# Exploring a minibinder's interface with THEM6

The target is protein THEM6 from Erpetoichthys calabaricus, possibly one domain of it: MDVSYFFRGLYVYARGHLRSPTSNILQEQTLGGRVLATDVDFFGHMNNGRYLRQCDLGRIDVNTRNGILKTAQALGANLVVGASTIRYRRSLKFLEPYKLRTRFIAWDDKAFYLEQRFLSARDGFVCAVMLCQQNVSRSTPDKIMQHLCKRKVESPDFPEELQHWIKYNTANSKKLKAEQEMEEKLD

The starting design is a 64-residue minibinder: DDSEEKLAELLEEMAEAALDDDPESFLDAGDEYMDNAGDNEEPVQIAVILAFMFLMKMKSKKKQ

This is the structural model for those sequences.
Amino acid sequence: MDVSYFFRGLYVYARGHLRSPTSNILQEQTLGGRVLATDVDFFGHMNNGRYLRQCDLGRIDVNTRNGILKTAQALGANLVVGASTIRYRRSLKFLEPYKLRTRFIAWDDKAFYLEQRFLSARDGFVCAVMLCQQNVSRSTPDKIMQHLCKRKVESPDFPEELQHWIKYNTANSKKLKAEQEMEEKLD
Amino acid sequence: DDSEEKLAELLEEMAEAALDDDPESFLDAGDEYMDNAGDNEEPVQIAVILAFMFLMKMKSKKKQ
């Protein structure tokens, strides 16, 4: 286990509880970062897997700041990553400062969908983009939003790229379910 | 060196902000502290301790 990563997660958690809650769940949150020696691969660029670790921190940040984490806990629910996809557009180099911006896009009956962007602090280029399906277990996004906002809240419209990714996920789940049912019938 | 001096200054700012019950100032200094801590585990652990002590202090005041 990376001890620094674990404690950085605890700091972000405490940070979210120390800040005033945002009134806008859709408000983008920003975490600063820098590509460290423990983040680089052999070529001196941020390892592809390390982006996902930083994205974990970004989700802790938004979920604590907007009240969703506290509300989920009050309802006995958990927030669990069900799927993610990341596109790498330009490598982040050793010691390159970056910003990780995290925002909620939309939600359906099962999950909140988030977008997370890595921007180079040197020139503002969007180096990587992640979409995350944050599943709600033992409750639903609508119940969380109703409890948090004290009224029924409709999800924003789903942007086109998110619709395409969800269609992929759905088609893949259907294929895997059909394969499992076929295997069970063949004994 | 200059790194250690910077961390010490930021830590002092965090402590002063906590005593003043000022979460925004605490986190402004804390975020910079975490940036300057880099891969060093001990400075990161110290910041976590201070943040949770401040959080517990604030929870204590709310219950009174």
């Amino acid at each position: 286990m990376d001890v620094s990563y674990f404690f950085r997660g605890l700091y972000v958690y405490a940070r979210g509880h120390l800040r005033s809650p945002t009134s806008n769940i859709l408000q983008e949150q920003t975490l600063g970062g820098r590509v460290l020696a423990t983040d680089v691969d052999f070529f001196g660029h941020m390892n592809n897997g390390r982006y996902l670790r930083q994205c974990d921190l970004g989700r802790i940040d938004v979920n604590t700041r907007n009240g969703i984490l506290k509300t989920a806990q009050a309802l006995g629910a958990n927030l669990v990553v069900g799927a993610s996809t990341i596109r790498y557009r330009r490598s982040l180099k050793f010691l390159e400062p970056y910003k990780l911006r995290t925002r909620f896009i939309a939600w359906d009956d099962k999950a909140f969908y988030l977008e997370q962007r890595f921007l180079s602090a040197r020139d503002g280029f969007v180096c990587a983009v992640m979409l995350c399906q944050q599943n709600v277990s033992r409750s639903t996004p609508d119940k969380i939003m109703q409890h948090l906002c004290k009224r029924k809240v409709e999800s924003p419209d789903f942007p086109e790229e998110l619709q395409h990714w969800i269609k992929y996920n759905t088609a893949n789940s259907k294929k895997l379910k059909a394969e499992q049912e076929m295997e069970e019938k063949l004994d | 060196d200059d790194s250690e001096e910077k961390l010490a200054e930021l830590l002092e700012e965090m402590a002063e902000a906590a005593l003043d019950d000022d979460p925004e100032s605490f986190l402004d200094a804390g975020d910079e502290y975490m940036d300057n801590a880099g891969d060093n585990e001990e400075p990161v652990q110290i910041a976590v301790i201070l943040a949770f002590m401040f959080l517990m202090k604030m929870k204590s005041k709310k219950k009174q």

The site is mostly helical. The target offers a hydrophobic strip of F7, L10, Y11, Y13, A14 and L18, bordered by positively charged R8, R15 and R19, with L36, A37 and T38 nearby. The binder meets it with helices 2 and 3 and the loop between them.

All structures and outcomes here are computed, so each verdict reflects a model's reading of the interface and no experiment. Every step mutates the running best and is compared with it.

## Step 1: D28G, D35S, L55F

Binder L55, in helix 3, rests against target H17 and L18, while D28 and D35 have no lasting partners. What comes of an aromatic ring and two fewer acids?

Prediction: Affinity is predicted to be lower. F55 keeps the same partners, but binder D39 loses its hydrogen bond to the target's T38 backbone, which may contribute.

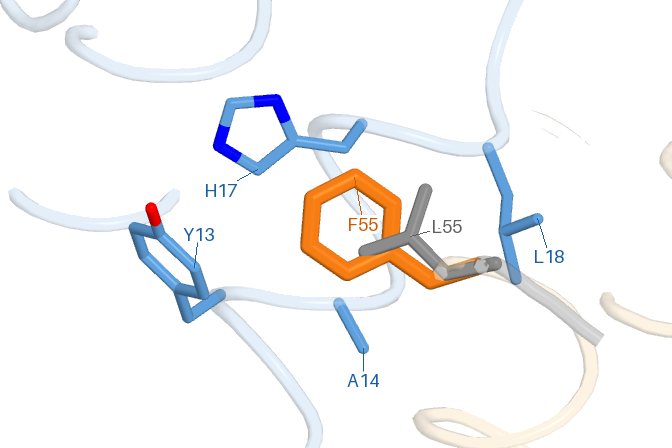
L55F, with the old side chain gray, the new one orange, and target Y13, A14, H17 and L18 blue. Dashes in these pictures mark polar contacts in a single prediction; a bond that most other predictions lack is treated as absent in the text.

## Step 2: L27V, I49M

In binder helix 2, L27 touches target R15, L18 and R19, while helix 3's I49 is off the interface. How does a shorter side chain at 27 fare alongside M49?

Prediction: The variant is predicted to bind more tightly, and both mutations carry forward. V27 keeps R15 and R19, binder E24 gains a salt bridge to target R19, and binder M58 reaches target L18. Valine may leave its neighbors room to settle, though its effect is not isolated.

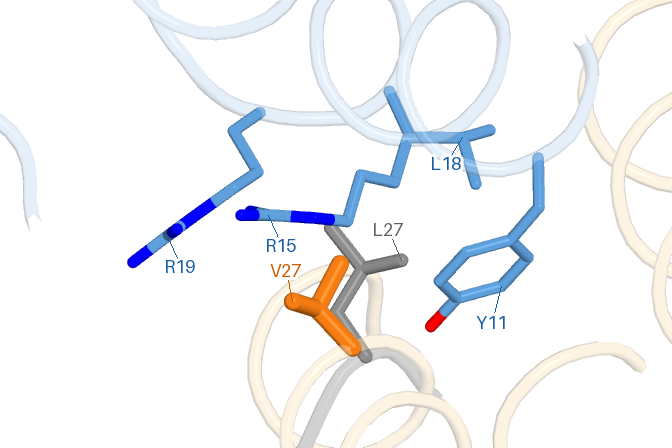
L27V beside target Y11, R15, L18 and R19.

## Step 3: E24D, Q45N, V48K, L55Q

Binder V48 sits against target F7, L10 and Y11. Binder E24 pairs with target R19, Q45 meets F7, and L55 covers H17 and L18. What does a more polar face do?

Prediction: It comes out far behind in the prediction. D24, N45 and K48 keep their partners, while Q55 loses L18. Placing lysine's charge among hydrophobic residues is a likely cost.

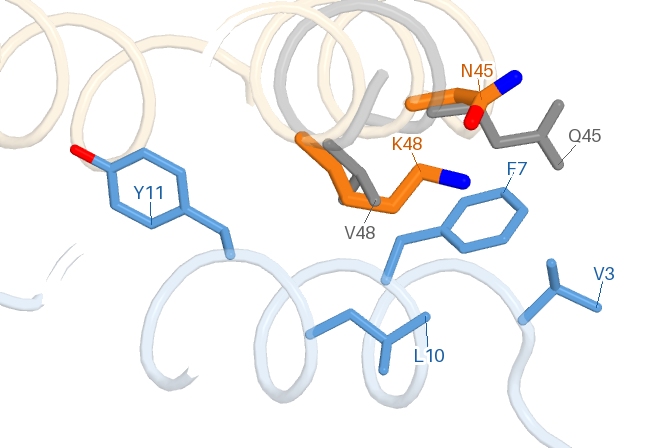
V48K and Q45N with target V3, F7, L10 and Y11.

## Step 4: P23V, G30M, Q45M, A51L

Binder G30 and A51 flank target Y11 from different helices, while P23 touches target L18 and Q45 target F7. What follows from more hydrophobic bulk?

Prediction: Predicted affinity is much lower. M30 and L51 both press on Y11, but binder D31 loses a backbone hydrogen bond to it, and binder V27 and V44 release target R15 and R8, respectively. Crowding around the tyrosine may push the surfaces apart.

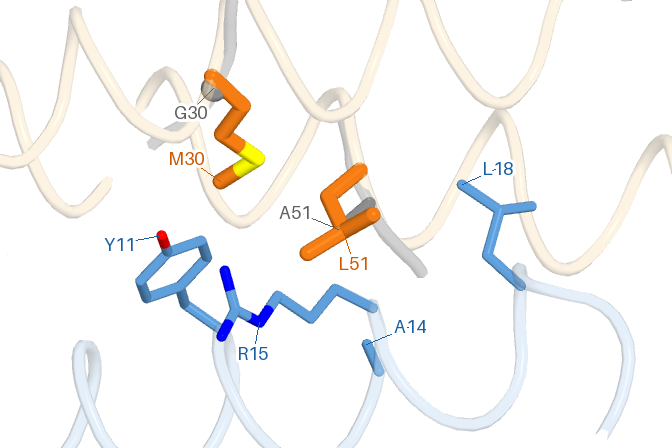
A51L and G30M near target Y11, A14, R15 and L18.

## Step 5: E5R, D28A, V44Q, M58R

Binder V44, early in helix 3, touches target F7 and R8, and M58 touches target L18. E5 and D28 are uninvolved. How do polar replacements at these two contacts perform?

Prediction: The set is predicted to improve binding and joins the running best. Q44 hydrogen-bonds to target S4 and R58 to the L18 backbone, while binder D35 gains a salt bridge to target R34. Polar groups plausibly suit the strip's ends, where they find partners.

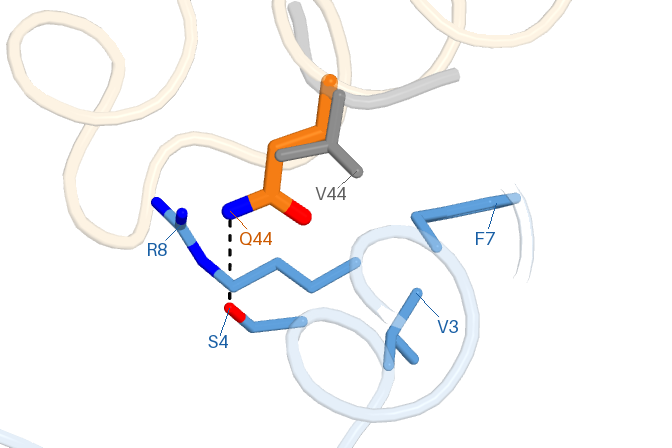
V44Q with target V3, S4, F7 and R8.

## Step 6: E24D, E41L, Q45F, L55Y

Along binder helix 3, E41 meets target V3, Q45 meets F7, and L55 meets H17 and L18. Binder E24 pairs with target R19. What happens with a leucine, two rings and a shorter acid?

Prediction: This design is predicted to bind far more weakly. The binder shifts, placing L41 on target S4, F7 and R8 and F45 on Y11, while D24 and Y55 disengage. The new hydrophobic surface may favor a placement that sacrifices polar links.

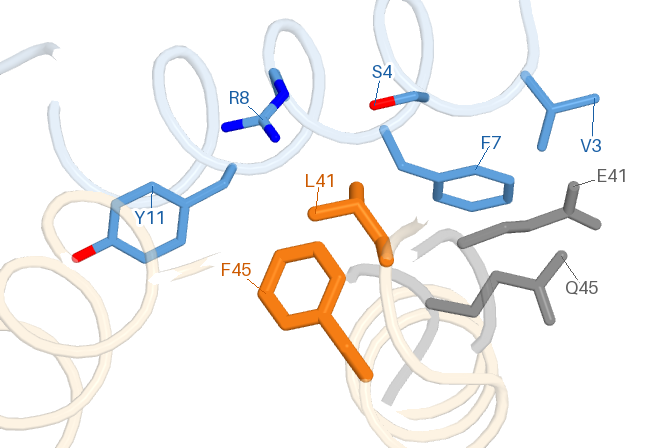
E41L and Q45F with target V3, S4, F7, R8 and Y11.

## Step 7: G30A, E41L

Binder G30 only grazes target Y11, and E41 lies against target V3. What do two nonpolar replacements bring?

Prediction: The pair is predicted to impair binding greatly. A30 contacts Y11 and L41 contacts target S4. Farther away, binder E24 loses its salt bridge and R58 its hydrogen bond. The local contacts do not explain so large a drop.

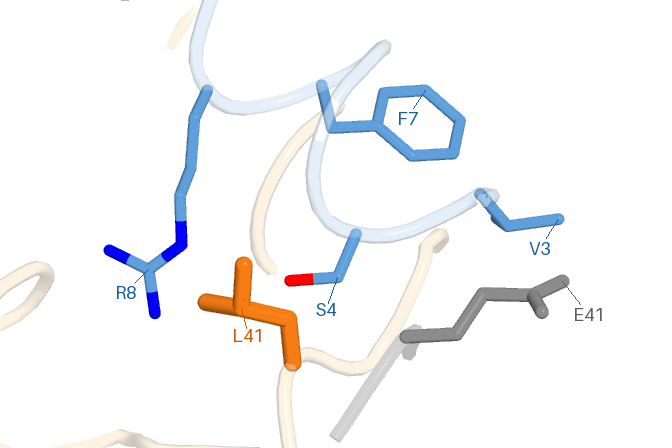
E41L beside target V3, S4, F7 and R8.

## Step 8: D31G, F52Y

Binder D31, in helix 2, hydrogen-bonds to target Y11 and forms a salt bridge with R15. Helix 3's F52 nestles against target L10, Y13 and A14. What if the acid goes and the ring gains a hydroxyl?

Prediction: Computed affinity is much lower. Y52 bonds to the L10 backbone but leaves Y13, and G31 merely brushes Y11. Binder D35 and D39 also lose polar links. Removing D31's well-matched charge probably hurts, though tyrosine may share the blame.

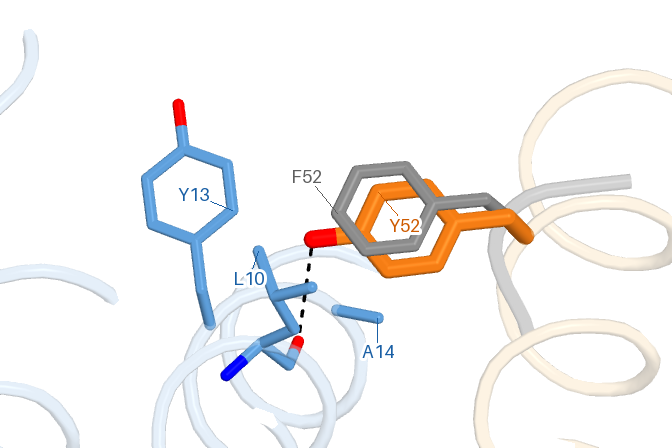
F52Y with target L10, Y13 and A14.

## Step 9: E41L, V48A

Binder E41 touches target V3, while V48 fills the space by target F7, L10 and Y11. How does adding hydrophobic surface at the edge while trimming it centrally play out?

Prediction: The variant falls far behind in the prediction. It cannot be placed reliably, so its contacts are unknown. Alanine may be too small to cover the central patch.

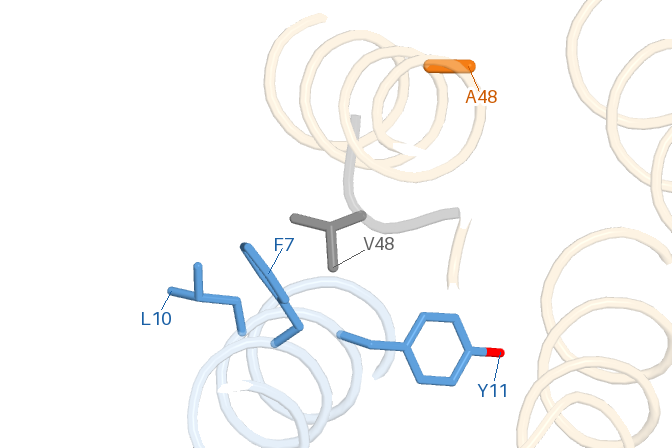
V48A, laid onto the earlier design's pose, with target F7, L10 and Y11.

## Step 10: V27K, G38P, D39E, F54R

In the binder's loop, G38 makes a backbone hydrogen bond to target R8, and D39 bonds to target A37 and T38. Binder V27 touches target R15 and R19, and F54 touches L18. What do an altered loop and two positive charges do?

Prediction: Binding is expected to be far weaker. The binder docks differently, with K27 on target F7 and the other three new residues out of contact. Proline may distort the loop, and the target's arginines may repel the added charges.

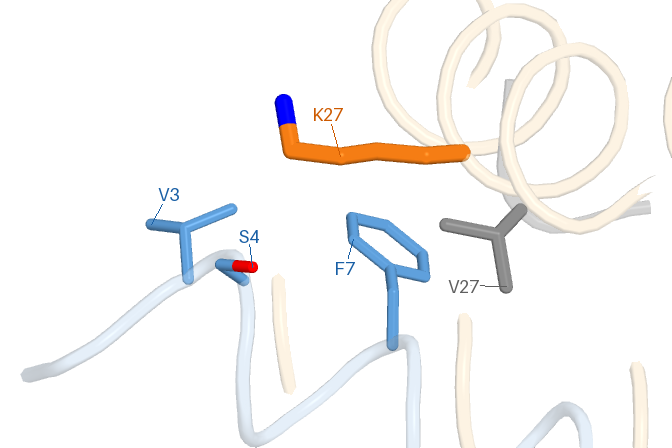
V27K, with the old binder laid onto the new pose, near target V3, S4 and F7.

## Step 11: V27Q, G38Y, D39M

Binder V27 lies along target R15 and R19, while G38 bonds to target R8 and D39 to target A37 and T38. How does a bulky, uncharged loop fare alongside glutamine at 27?

Prediction: These mutations are predicted to impair binding severely. Q27 adds a hydrogen bond to R19 and Y38 reaches target R34 and L36, but M39 finds no partner and binder D35 loses its salt bridge. The new contacts apparently cannot replace the loop's hydrogen bonds.

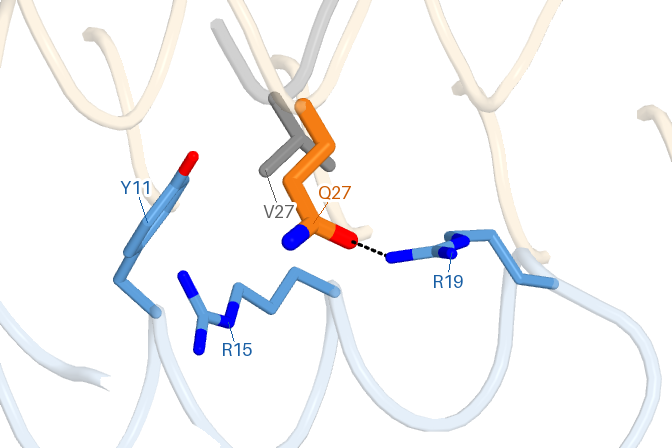
V27Q beside target Y11, R15 and R19.

## Step 12: E41L, P43A, M53Q

In binder helix 3, E41 touches target V3, while P43 and M53 make no consistent contact. What does leucine do in this company?

Prediction: The trio comes out ahead in the prediction and is kept. L41 spans target V3 and S4, binder Q44 adds target R8, and binder A51 settles against target Y11. Replacing proline may let the helix seat better. Since L41 also appears in weaker variants, context seems to matter.

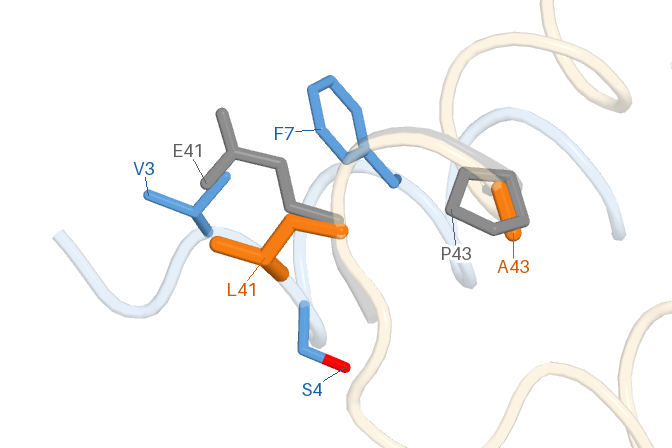
E41L and P43A with target V3, S4 and F7.

## Step 13: F26H, A37R, L41E, V48L

Binder F26 touches target L18, and binder A37 skims target R8. In helix 3, L41 meets target V3 and S4, and V48 meets F7, L10 and Y11. What results from polar edges and a larger center?

Prediction: Modelled affinity is far lower, and no dependable arrangement emerges. Leucine may fit the central patch poorly, or R37 may repel target R8, but the causes cannot be separated.

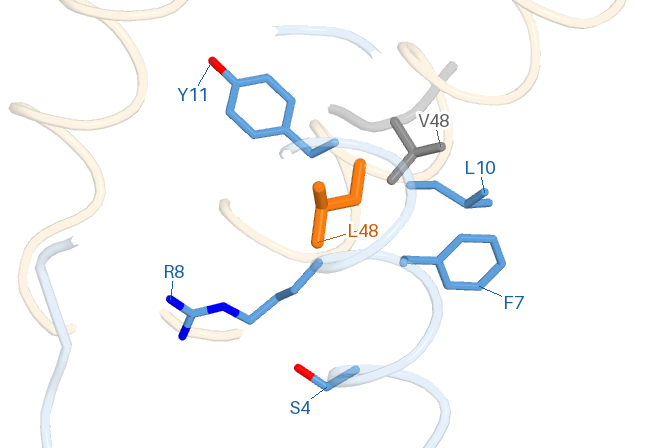
V48L with target S4, F7, R8, L10 and Y11.

## Step 14: E16Q, E24D

Binder E24 forms a salt bridge with target R19, while E16 sits off the interface in helix 1. What if the first is shortened and the second neutralized?

Prediction: Predicted affinity is about the same, and the running best stays. Neither new residue holds a contact, suggesting that this peripheral salt bridge is dispensable.

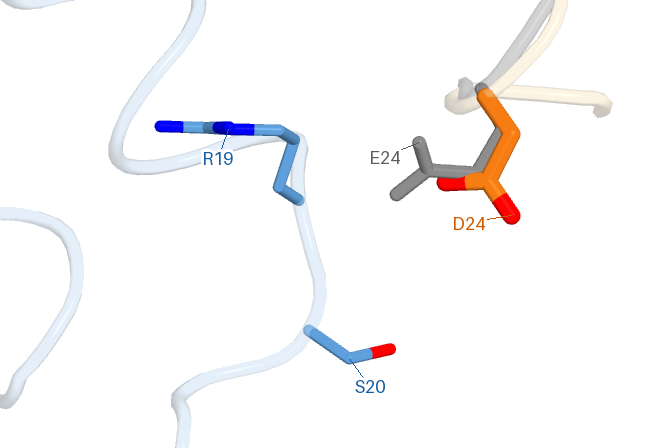
E24D near target R19 and S20.

## Step 15: Q44N, Q45N, F52Y

Binder Q44 bonds to target S4 and touches F7 and R8. Binder Q45 also meets F7, and F52 covers target L10, Y13 and A14. How do shorter amides and a hydroxyl compare?

Prediction: The design is predicted to bind more weakly. N44 keeps the S4 bond but loses R8, and Y52 again trades Y13 for the L10 backbone. As in step 8, binder D35 and D39 lose polar links, hinting that tyrosine nudges the whole interface.

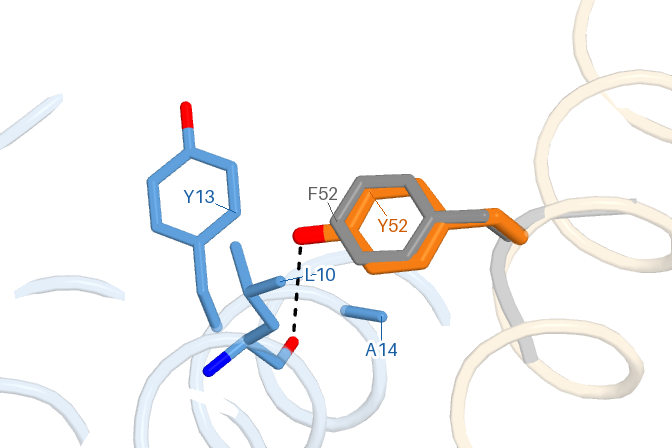
F52Y against target L10, Y13 and A14.

## Step 16: G30A, Q45H

Binder G30 lightly brushes target Y11, and Q45 lies against target F7. What difference do a methyl group and a small ring make?

Prediction: The two designs finish roughly level in the prediction, so neither mutation is kept. A30 contacts Y11 and H45 retains F7. This variant contains both mutations from step 7, so their effect evidently depends on the surrounding sequence.

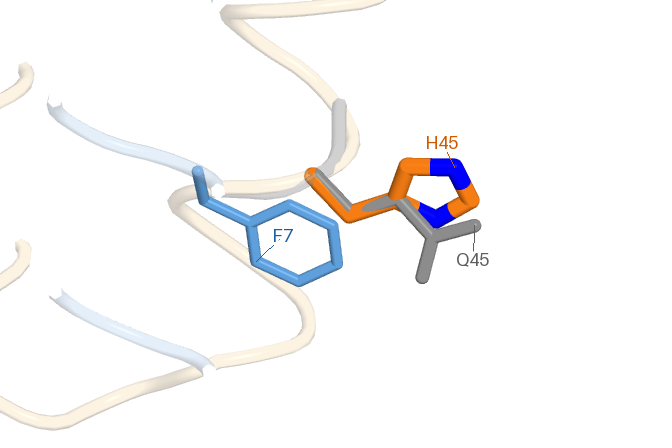
Q45H beside target F7.

## Step 17: Q44E, Q45E, F52M

Binder Q44 engages target S4, F7 and R8, Q45 touches F7, and F52 spans target L10, Y13 and A14. What do two acids and a flexible chain offer?

Prediction: Expected affinity is lower. E44 gains a salt bridge with R8, but M52 misses Y13, binder D35 loses target R34, and D39 loses its bonds to the target backbone. Those losses may outweigh the new charge pair.

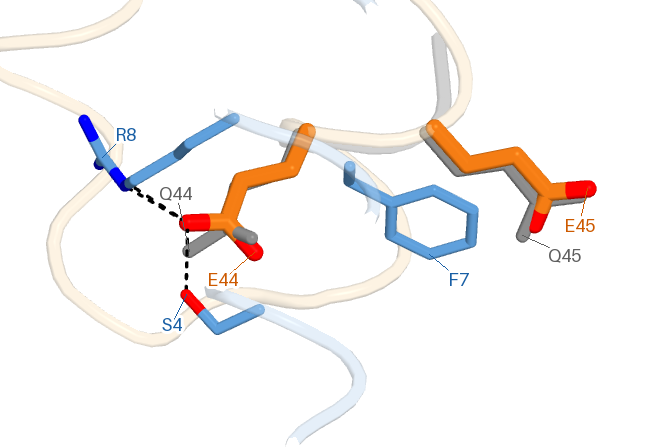
Q44E and Q45E with target S4, F7 and R8.

## Step 18: V27W, A37Y, D39W

Binder V27 touches target R15 and R19, binder A37 grazes target R8, and the loop's D39 bonds to target A37 and T38. How do three large aromatics fare?

Prediction: They land far behind in the prediction, with the binder's placement too uncertain to read contacts. Tryptophan cannot reproduce aspartate's hydrogen bonding, and the added bulk may also interfere.

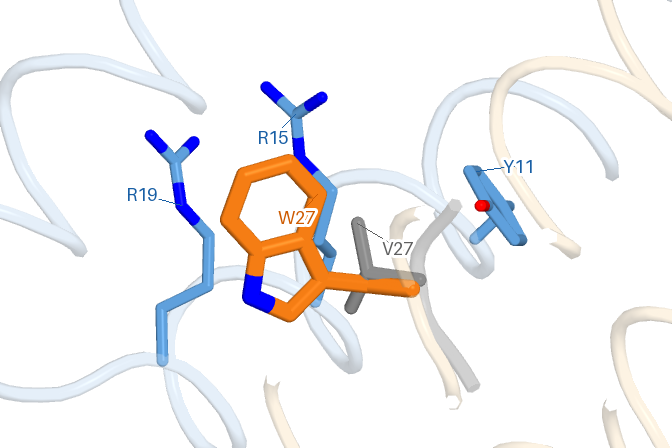
V27W with target Y11, R15 and R19.

## The overall best design

The design from step 12 is the overall best: DDSERKLAELLEEMAEAALDDDPESFVAAGDEYMDNAGDNLEAQQIAVMLAFQFLMKRKSKKKQ

It carries E5R, L27V, D28A, E41L, P43A, V44Q, I49M, M53Q and M58R. It is predicted to bind far more tightly than the start, with a confidently modelled interface.

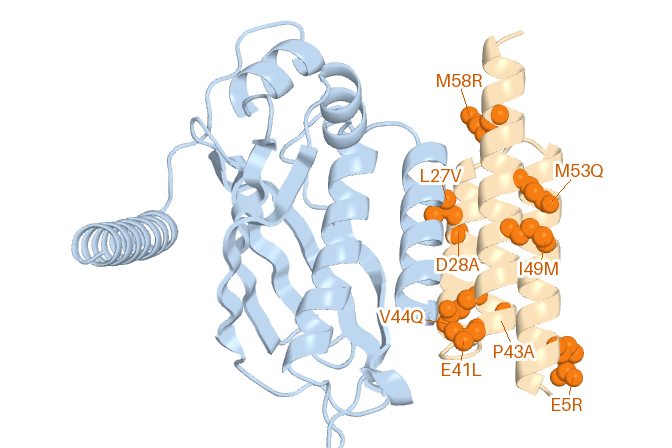
The final complex, with the target pale blue, the binder pale orange, and side chains that differ from the start as orange spheres.

## What this target wants from a binder

The predictions favor a closely fitted hydrophobic center: binder V48 against target F7, L10 and Y11, binder F52 against target L10, Y13 and A14, and binder F26, F54 and L55 around target L18. Binder positions 30 and 51 appear best kept small, leaving room for target Y11.

Around that center, they favor matched polar groups. Binder D31 serves target Y11 and R15, D35 pairs with target R34, Q44 bonds to target S4, and the binder's G38 and D39 tie the loop to target R8, A37 and T38. Valine suits binder position 27, leucine at 41 depends on context, and the salt bridge from 24 seems optional.

The predictions disfavor variants that charge or resize binder position 48, replace F52, D31 or D39, or crowd target Y11. Because the mutations come in groups, these preferences are inferences, but one pattern recurs: a new contact often accompanies weaker predicted binding when established hydrogen bonds disappear elsewhere.